# Nanobody replacements against a Rhizobium deaminating enzyme

The target is a glycine/D-amino acid oxidase-like deaminating enzyme from Rhizobium, possibly just one domain of it. The site is a helical surface where leucine and methionine side chains lie among charged and polar ones.

Target sequence: MALHLWTKPVTVEARATGGRIRIPSPDRALEYMMNEWPTLEEGQAYKEAKQAMLDAAEGNIDPESARQAFIAALEEGEVYVFDK

Starting nanobody: QVQLVESGGGLVQAGGSLRLSCAASGSIRRILQMGWYRQAPGKQRELVAAILIFGSTNYADSVKGRFTISRDNAKNTVYLQMNSLKPGDTAVYYCNLKLLERLEDYDYWGQGTQVTVSS

A model of the two together, with the target as the first chain:
């Protein structure tokens, strides 16, 4: 497998459709953050999560630490997260 | 500290093809994204195509199916293959490099290369 999958993906609510978006890995999380983030503001947790996604993809932090940073960014952005 | 060198622009007839190249050099560490923007006279600069660090791509609707962005990670070089060119593609094309440094994004821009599509 070319990607580092989280044991437990992060599933978020898509506000525009009411659907769910399954985010299974740091690289997919970074793509979501750069392309689909629901607000224009980038708080501290968002900035830290973006760096954490790259660090995890490079093998510099453990995947669960990256997952938790991403959840923190989602909570800062008021994005609903299923199955934390 | 970062320089972007664009090449491949020029004059081409409608229906033709061009391939743009942009080589990044200098202090380059953590690329988030490379891409191409364009600006025609009297219009705002618009995204044409971008490729993210992990390989996913985004295209403007007006170029989907005709343009392809790709990169060579070893050379920090991004390419734009432009097929089936139309007069409406006439613009200055700018290379963009987005780096992540200490939690902040930094954008670098090339000088631009003219693409002119004649009917």
């Amino acid at each position: 497998m070319a990607l580092h999958l989280w044991t437990k993906p992060v599933t978020v609510e898509a506000r525009a459709t009411g659907g769910r978006i399954r985010i299974p890995s740091p690289d997919r999380a970074l793509e979501y953050m750069m392309n689909e983030w629901p607000t224009l503001e980038e708080g501290q947790a968002y900035k830290e999560a973006k760096q954490a996604m790259l660090d995890a993809a490079e093998g510099n932090i453990d995947p669960e630490s990256a997952r938790q940073a991403f959840i923190a960014a989602l909570e800062e952005g008021e994005v609903y997260v299923f199955d934390k | 500290q970062v320089q972007l060198v664009e090449s491949g622009g020029g004059l081409v007839q409608a229906g033709g093809s061009l391939r743009l190249s942009c080589a990044a050099s200098g202090s380059i560490r953590r690329i988030l994204q490379m891409g191409w923007y364009r600006q025609a006279p009297g219009k705002q600069r618009e995204l044409v195509a971008a490729i993210l660090i992990f390989g996913s791509t985004n295209y403007a609707d007006s170029v989907k199916g005709r343009f392809t962005i790709s990169r060579d990670n070893a050379k920090n070089t991004v390419y734009l293959q432009m097929n089936s060119l139309k007069p409406g593609d006439t613009a200055v094309y700018y290379c963009n490099l987005k780096l992540l440094e200490r939690l902040e994004d930094y954008d670098y821009w090339g000088q631009g290369t003219q693409v002119t599509v004649s009917s």

All structures here are predicted, and all effects on binding are computed from them rather than measured. Numbering is sequential along each chain, with no antibody scheme. Each candidate makes one replacement in a binding loop (CDR1, CDR2 or CDR3) of the running best, and only predicted gains are carried forward.

## S56P

What happens when proline replaces Ser56 in CDR2? Predicted binding is about the same, so serine stays. Proline gives up the hydrogen bond to target Glu31 but still rests against that residue, suggesting that the bond adds little here.

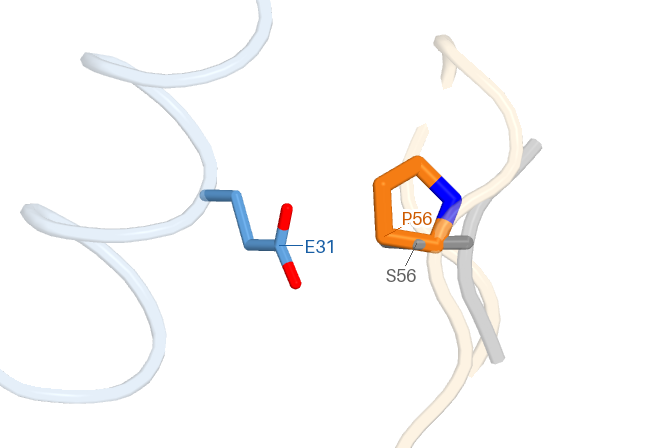
S56P beside target Glu31, with the old side chain gray, the new one orange and target residues blue. Each close-up shows one of several predicted models, with close polar atoms joined by dashes; a bond that most other predictions lack is treated as absent in the text.

## L103T

How does threonine fare in place of Leu103 in CDR3? It brings a predicted loss. Leucine lies against target Lys47, Glu48 and Gln51, whereas the shorter, more polar threonine reaches only Lys47. It probably matches this surface less well.

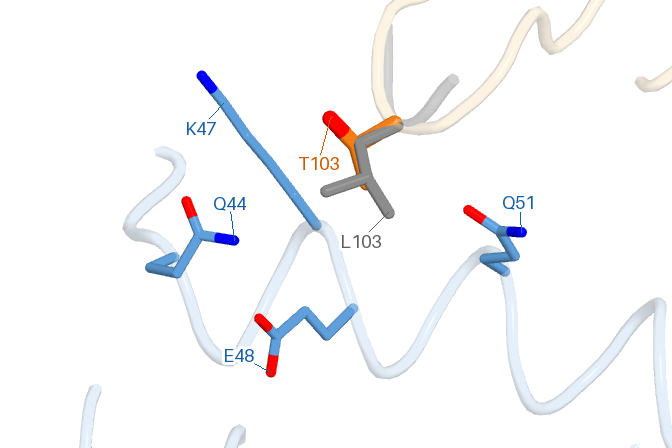
L103T with target Gln44, Lys47, Glu48 and Gln51.

## L52I

What follows when Leu52 in CDR2 becomes isoleucine? The prediction is essentially unchanged, and leucine stays. Isoleucine keeps the contact with target Met34 and drops the one with Glu31, so nonpolar contact with the methionine may be what counts at this size.

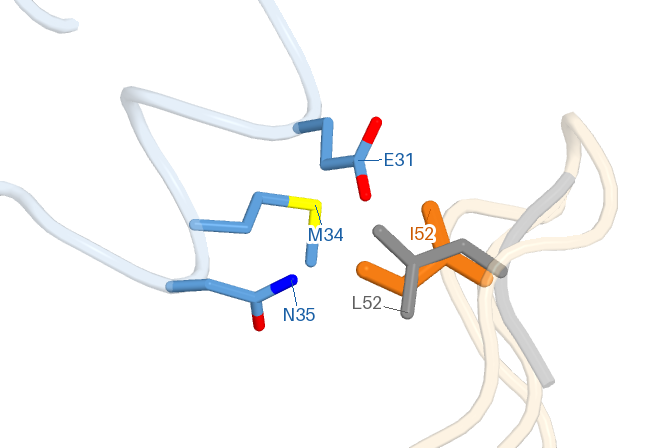
L52I with target Glu31, Met34 and Asn35.

## L52Y

And tyrosine at the same position? The result is a predicted loss. Tyrosine retains target Glu31 and Met34 and adds a hydrogen bond to Asn35. However, binder Phe54 loses target Leu54, and binder Ser56 no longer rests against Glu31. The bulky ring may displace its neighbours in the loop.

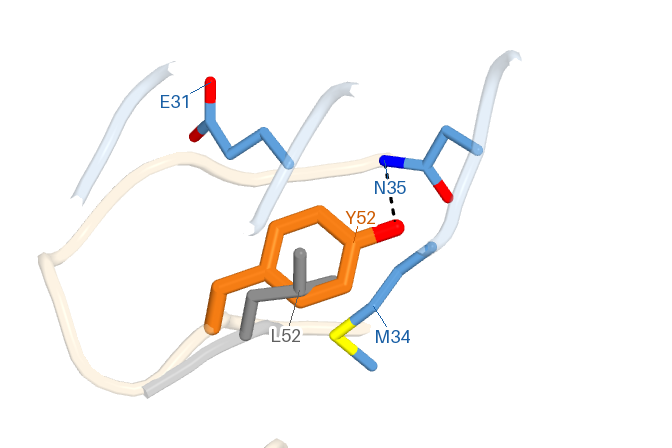
L52Y with target Glu31, Met34 and Asn35.

## F54N

What does asparagine do in place of Phe54 in CDR2? A loss is predicted. The ring's contacts with target Asp27, Leu30, Leu54 and Ala57 give way to a hydrogen bond to the Asp27 backbone, apparently a poor trade for covering a largely nonpolar patch. Binder Asn58 picks up target Asn35, but binder Leu52 and Leu100 lose Glu31 and Lys50, respectively.

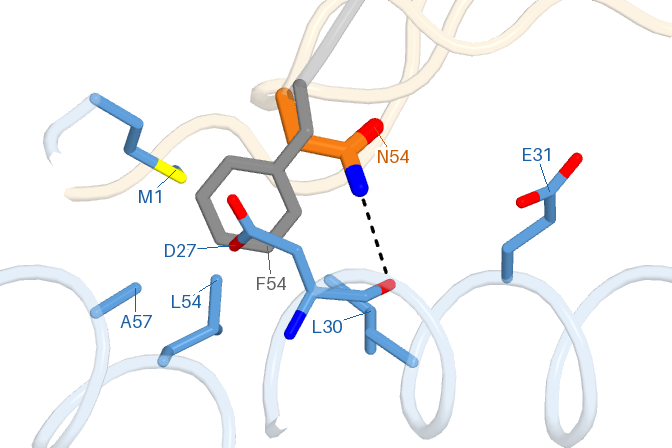
F54N with target Asp27, Leu30, Leu54 and Ala57.

## E104K

What comes of reversing the charge of Glu104 in CDR3? Lysine gives a predicted loss. Glutamate forms a salt bridge with target Lys47, while lysine finds no stable partner, plausibly because the positive charges repel. Binder Phe54 also parts from target Leu54.

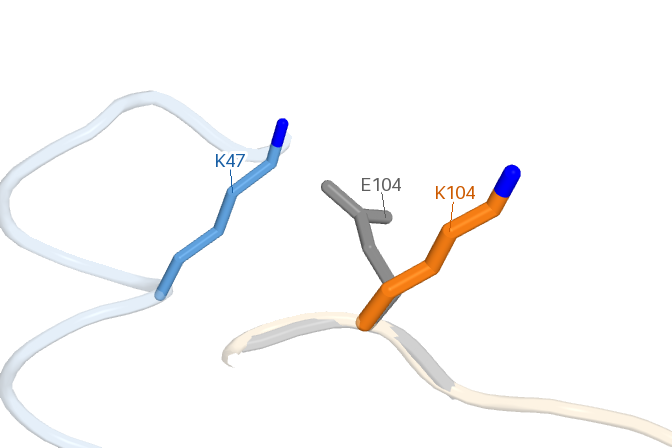
E104K with target Lys47.

## L103F

How does phenylalanine compare with the binder's Leu103? This candidate shows a predicted loss. The ring meets the same target residues, Lys47, Glu48 and Gln51, but binder Leu100 loses target Lys50. The extra bulk may alter how CDR3 sits.

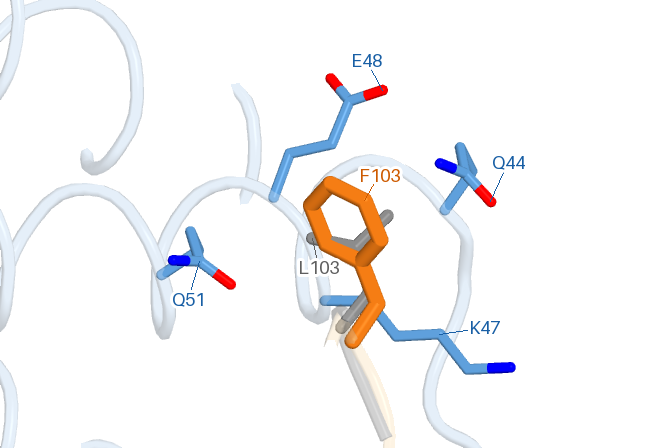
L103F with target Gln44, Lys47, Glu48 and Gln51.

## D105W

What if tryptophan replaces Asp105 in CDR3? The predicted loss is large. Aspartate forms a salt bridge with target Lys50, despite the like charge of target Glu42 nearby. The variant cannot be placed reliably, so its contacts are unknown, but removing the charge pair is a likely cause.

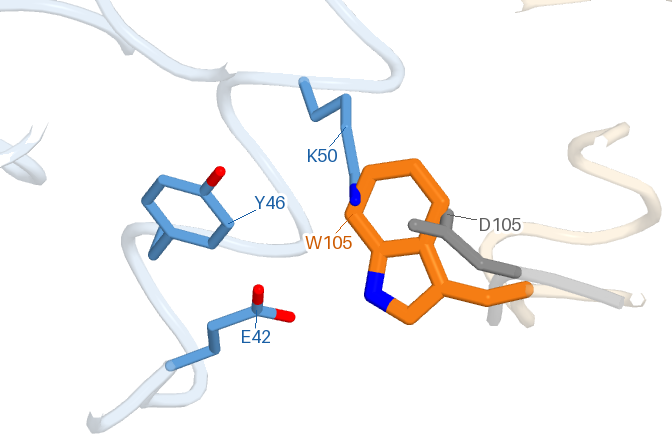
D105W laid onto the earlier design's pose, with target Glu42, Tyr46 and Lys50.

## R30G

What happens when Arg30 in CDR1 becomes glycine? There is a predicted gain, and R30G enters the running best. Arginine lies against target Leu54 and forms salt bridges with Asp55 and Glu58. Glycine only grazes Leu54, and binder Phe54 loses that residue, so the contacts do not explain the gain. Perhaps holding a long, flexible arginine in place costs more than its salt bridges return.

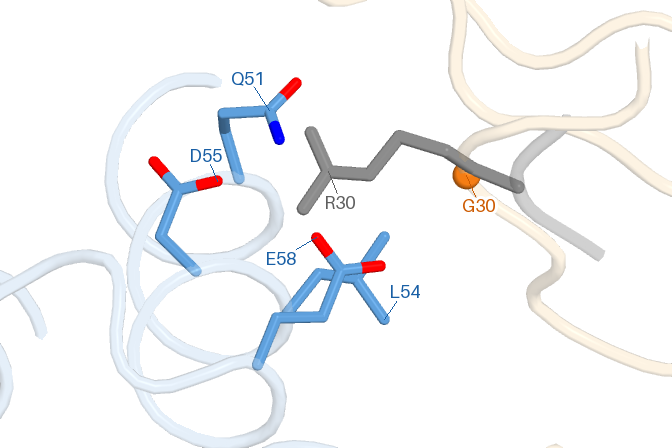
R30G with target Gln51, Leu54, Asp55 and Glu58.

## L32N

How does asparagine fare in place of Leu32 in CDR1? It causes a large predicted loss. Leucine sits among target Leu30, Met34, Lys50 and Leu54. No dependable arrangement emerges for the variant, but a polar amide would presumably shed water in this mostly oily patch without finding good hydrogen-bond partners.

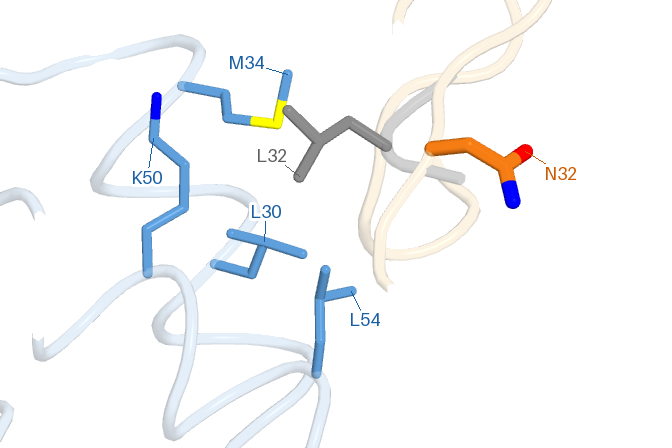
L32N laid onto the earlier design's pose, with target Leu30, Met34, Lys50 and Leu54.

## L103I

What does swapping the binder's Leu103 for isoleucine do? A large predicted loss follows. Isoleucine keeps target Lys47, Glu48 and Gln51 and even adds a backbone hydrogen bond to Gln51, while binder Leu32 loses target Lys50. These changes hardly explain the size of the loss. Branching next to the backbone, as in threonine, may suit the loop poorly.

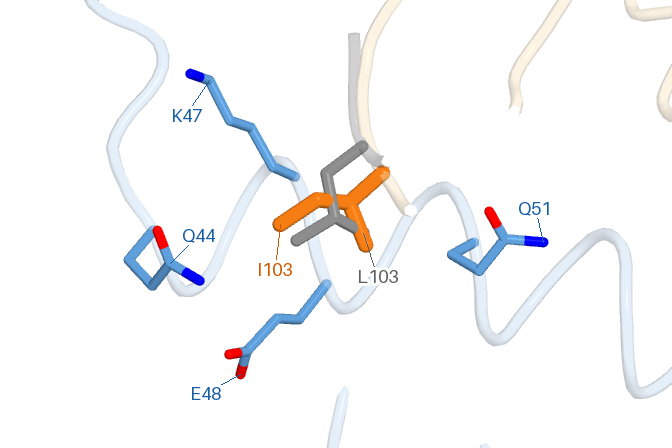
L103I with target Gln44, Lys47, Glu48 and Gln51.

## L100T

What about threonine for Leu100 in CDR3? The prediction is a large loss. Leucine spans target Lys50, Gln51 and Leu54, while threonine merely brushes Gln51 and Leu54. It seems too short and polar to fill the space against this helix.

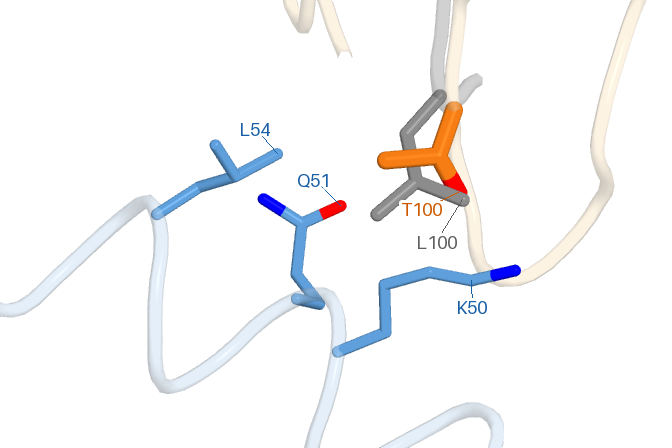
L100T with target Lys50, Gln51 and Leu54.

## L103F alongside Gly30

How does L103F fare now that the binder carries Gly30? This time the predicted loss is large. Like leucine, the ring contacts target Lys47, Glu48 and Gln51, so the contacts leave the result unexplained. Touching the same residues need not mean fitting them equally well.

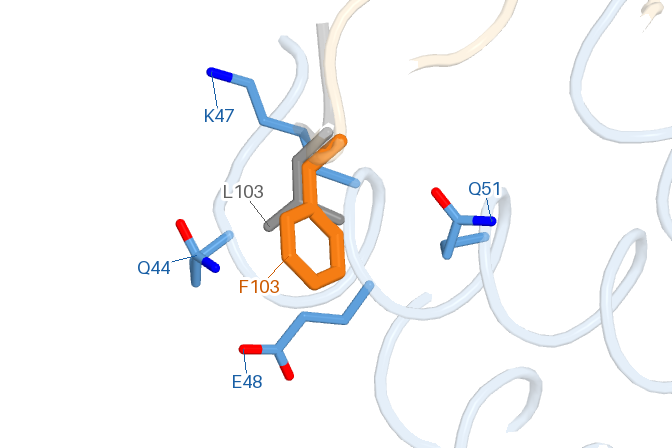
L103F with target Gln44, Lys47, Glu48 and Gln51.

## Y106V

What follows when valine replaces Tyr106 in CDR3? A gain is predicted, and Y106V joins R30G in the running best. Neither side chain has a lasting contact with the target, so there is no direct explanation. An effect on the shape of the loop is possible.

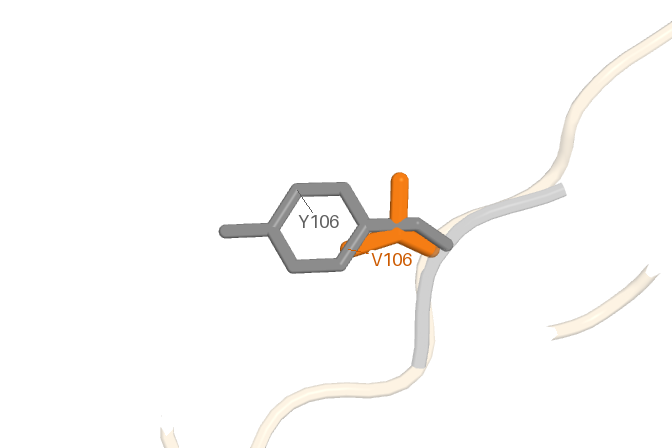
Y106V, with no target residue near enough to draw.

## F54L

How does leucine compare with the binder's Phe54? It produces a predicted loss. In the running best, the ring meets target Met1, Asp27, Leu30 and Ala57, of which leucine keeps only Asp27 and Ala57. Being nonpolar is apparently insufficient without the ring's breadth.

Other contacts shift too. Binder Gln33 gains target Met34 and binder Ser56 gains a hydrogen bond to Glu31, while binder Ile53 leaves Met1 and binder Asn58 loses its bond to Asn35.

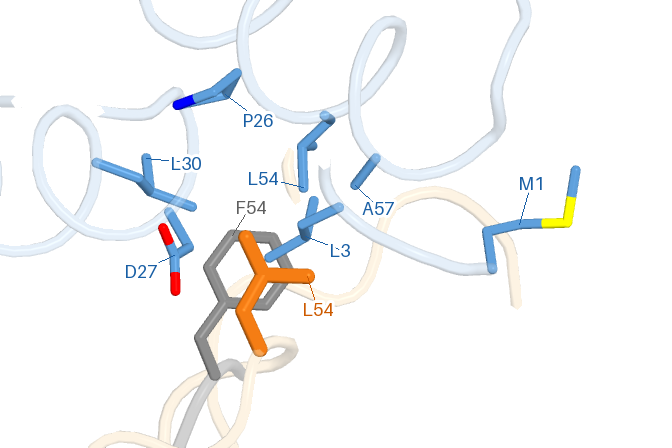
F54L with target Met1, Asp27, Leu30 and Ala57.

## D105M

What if the binder's Asp105 becomes methionine? The outcome is a large predicted loss. The salt bridge to target Lys50 disappears, leaving only glancing contact with Met34 and Lys50. Binder Leu32, Leu52 and Ile53 also lose target Lys50, Met34 and Met1, respectively. Together with the tryptophan result, this suggests that the charge pair helps seat the nanobody.

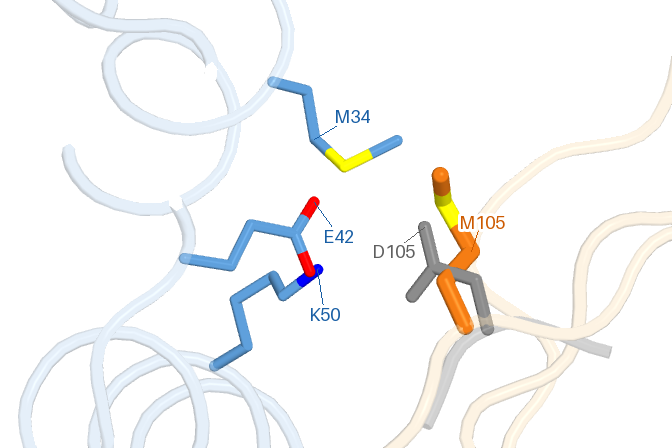
D105M with target Met34, Glu42 and Lys50.

## I31F

What does phenylalanine do in place of Ile31 in CDR1? A predicted loss results. Both side chains only skim target Leu54. Binder Gln33 gains target Met34 and binder Ile53 loses Met1, shifts that offer no clear cause.

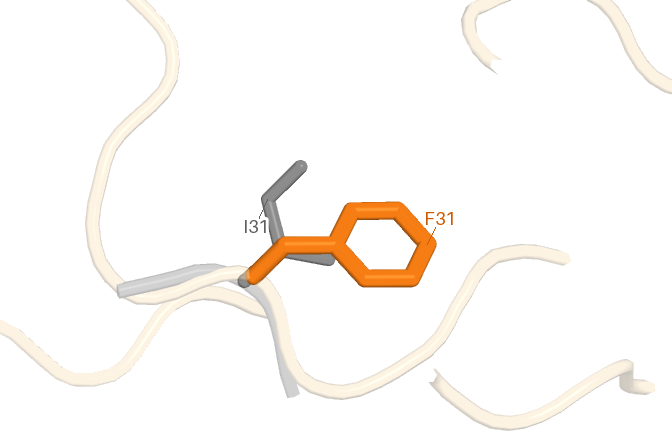
I31F, with no target residue near enough to draw.

## G30D

How does aspartate fare in place of the binder's Gly30? It yields a predicted gain and is carried forward. Where glycine only grazes target Leu54, aspartate rests against it and hydrogen-bonds to Gln51. These additions, made without arginine's length, seem to outweigh the like charges of target Asp55 and Glu58 nearby. Binder Ile53 and Phe54 both lose target Met1.

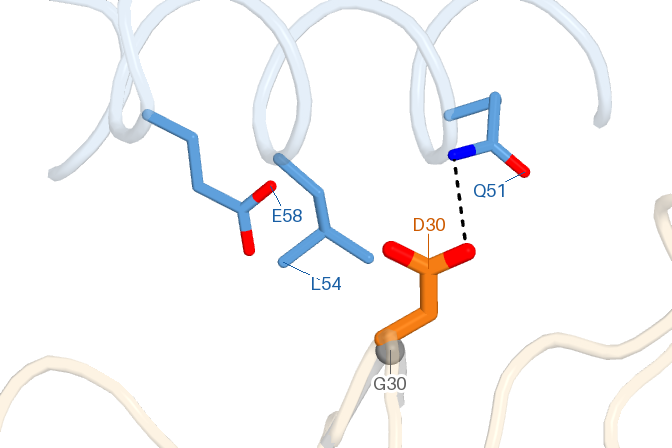
G30D with target Gln51, Leu54 and Glu58.

## I53L

What happens when Ile53 in CDR2 becomes leucine? A loss is predicted. Faint contacts with target Leu30 and Leu54 are exchanged for contact with Met1, and binder Ser56 loses its backbone hydrogen bond to target Glu31. The loop may shift into a less suitable position.

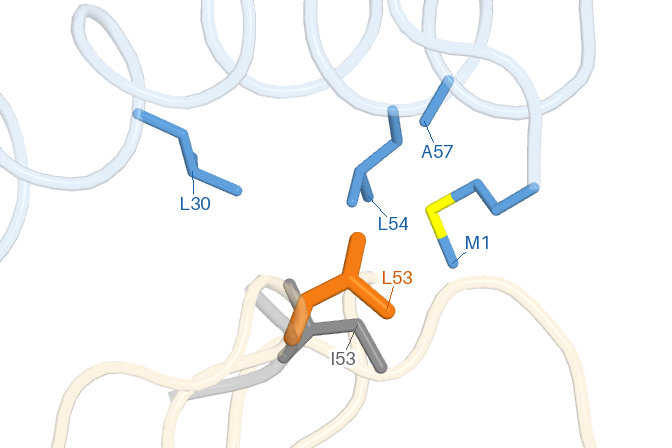
I53L with target Met1, Leu30, Leu54 and Ala57.

## R30D and Y106V together

The best design overall carries R30D, reached by way of glycine, and Y106V. It shows a large predicted gain over the start, and its interface is modelled with confidence.

Final nanobody: QVQLVESGGGLVQAGGSLRLSCAASGSIRDILQMGWYRQAPGKQRELVAAILIFGSTNYADSVKGRFTISRDNAKNTVYLQMNSLKPGDTAVYYCNLKLLERLEDVDYWGQGTQVTVSS

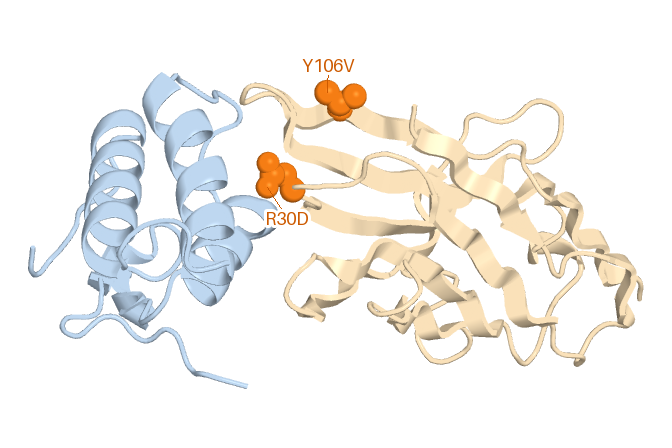
The final complex, with the target pale blue, the binder pale orange and the side chains changed by R30D and Y106V as orange spheres.

## What this target wants from a binder

The predictions favor a nonpolar centre, with binder Leu32 against target Leu30, Met34 and Leu54, and the ring of binder Phe54 over Asp27, Leu30 and Ala57. Binder Leu100 and Leu103 cover the target helix from Lys47 to Leu54. Acidic side chains are favored at binder positions 104 and 105, paired with target Lys47 and Lys50.

Elsewhere in the binder, the predictions prefer aspartate to glycine and glycine to arginine at position 30, and valine to tyrosine at 106. Isoleucine at 52 and proline at 56 are tolerated.

They argue against small polar residues at binder positions 32, 54, 100 and 103, aromatic rings at 31, 52 and 103, and removal of the negative charge at 104 or 105. Even mild-looking replacements such as I53L, F54L and L103I are disfavored, which suggests that this surface selects for side-chain shape as well as nonpolar character.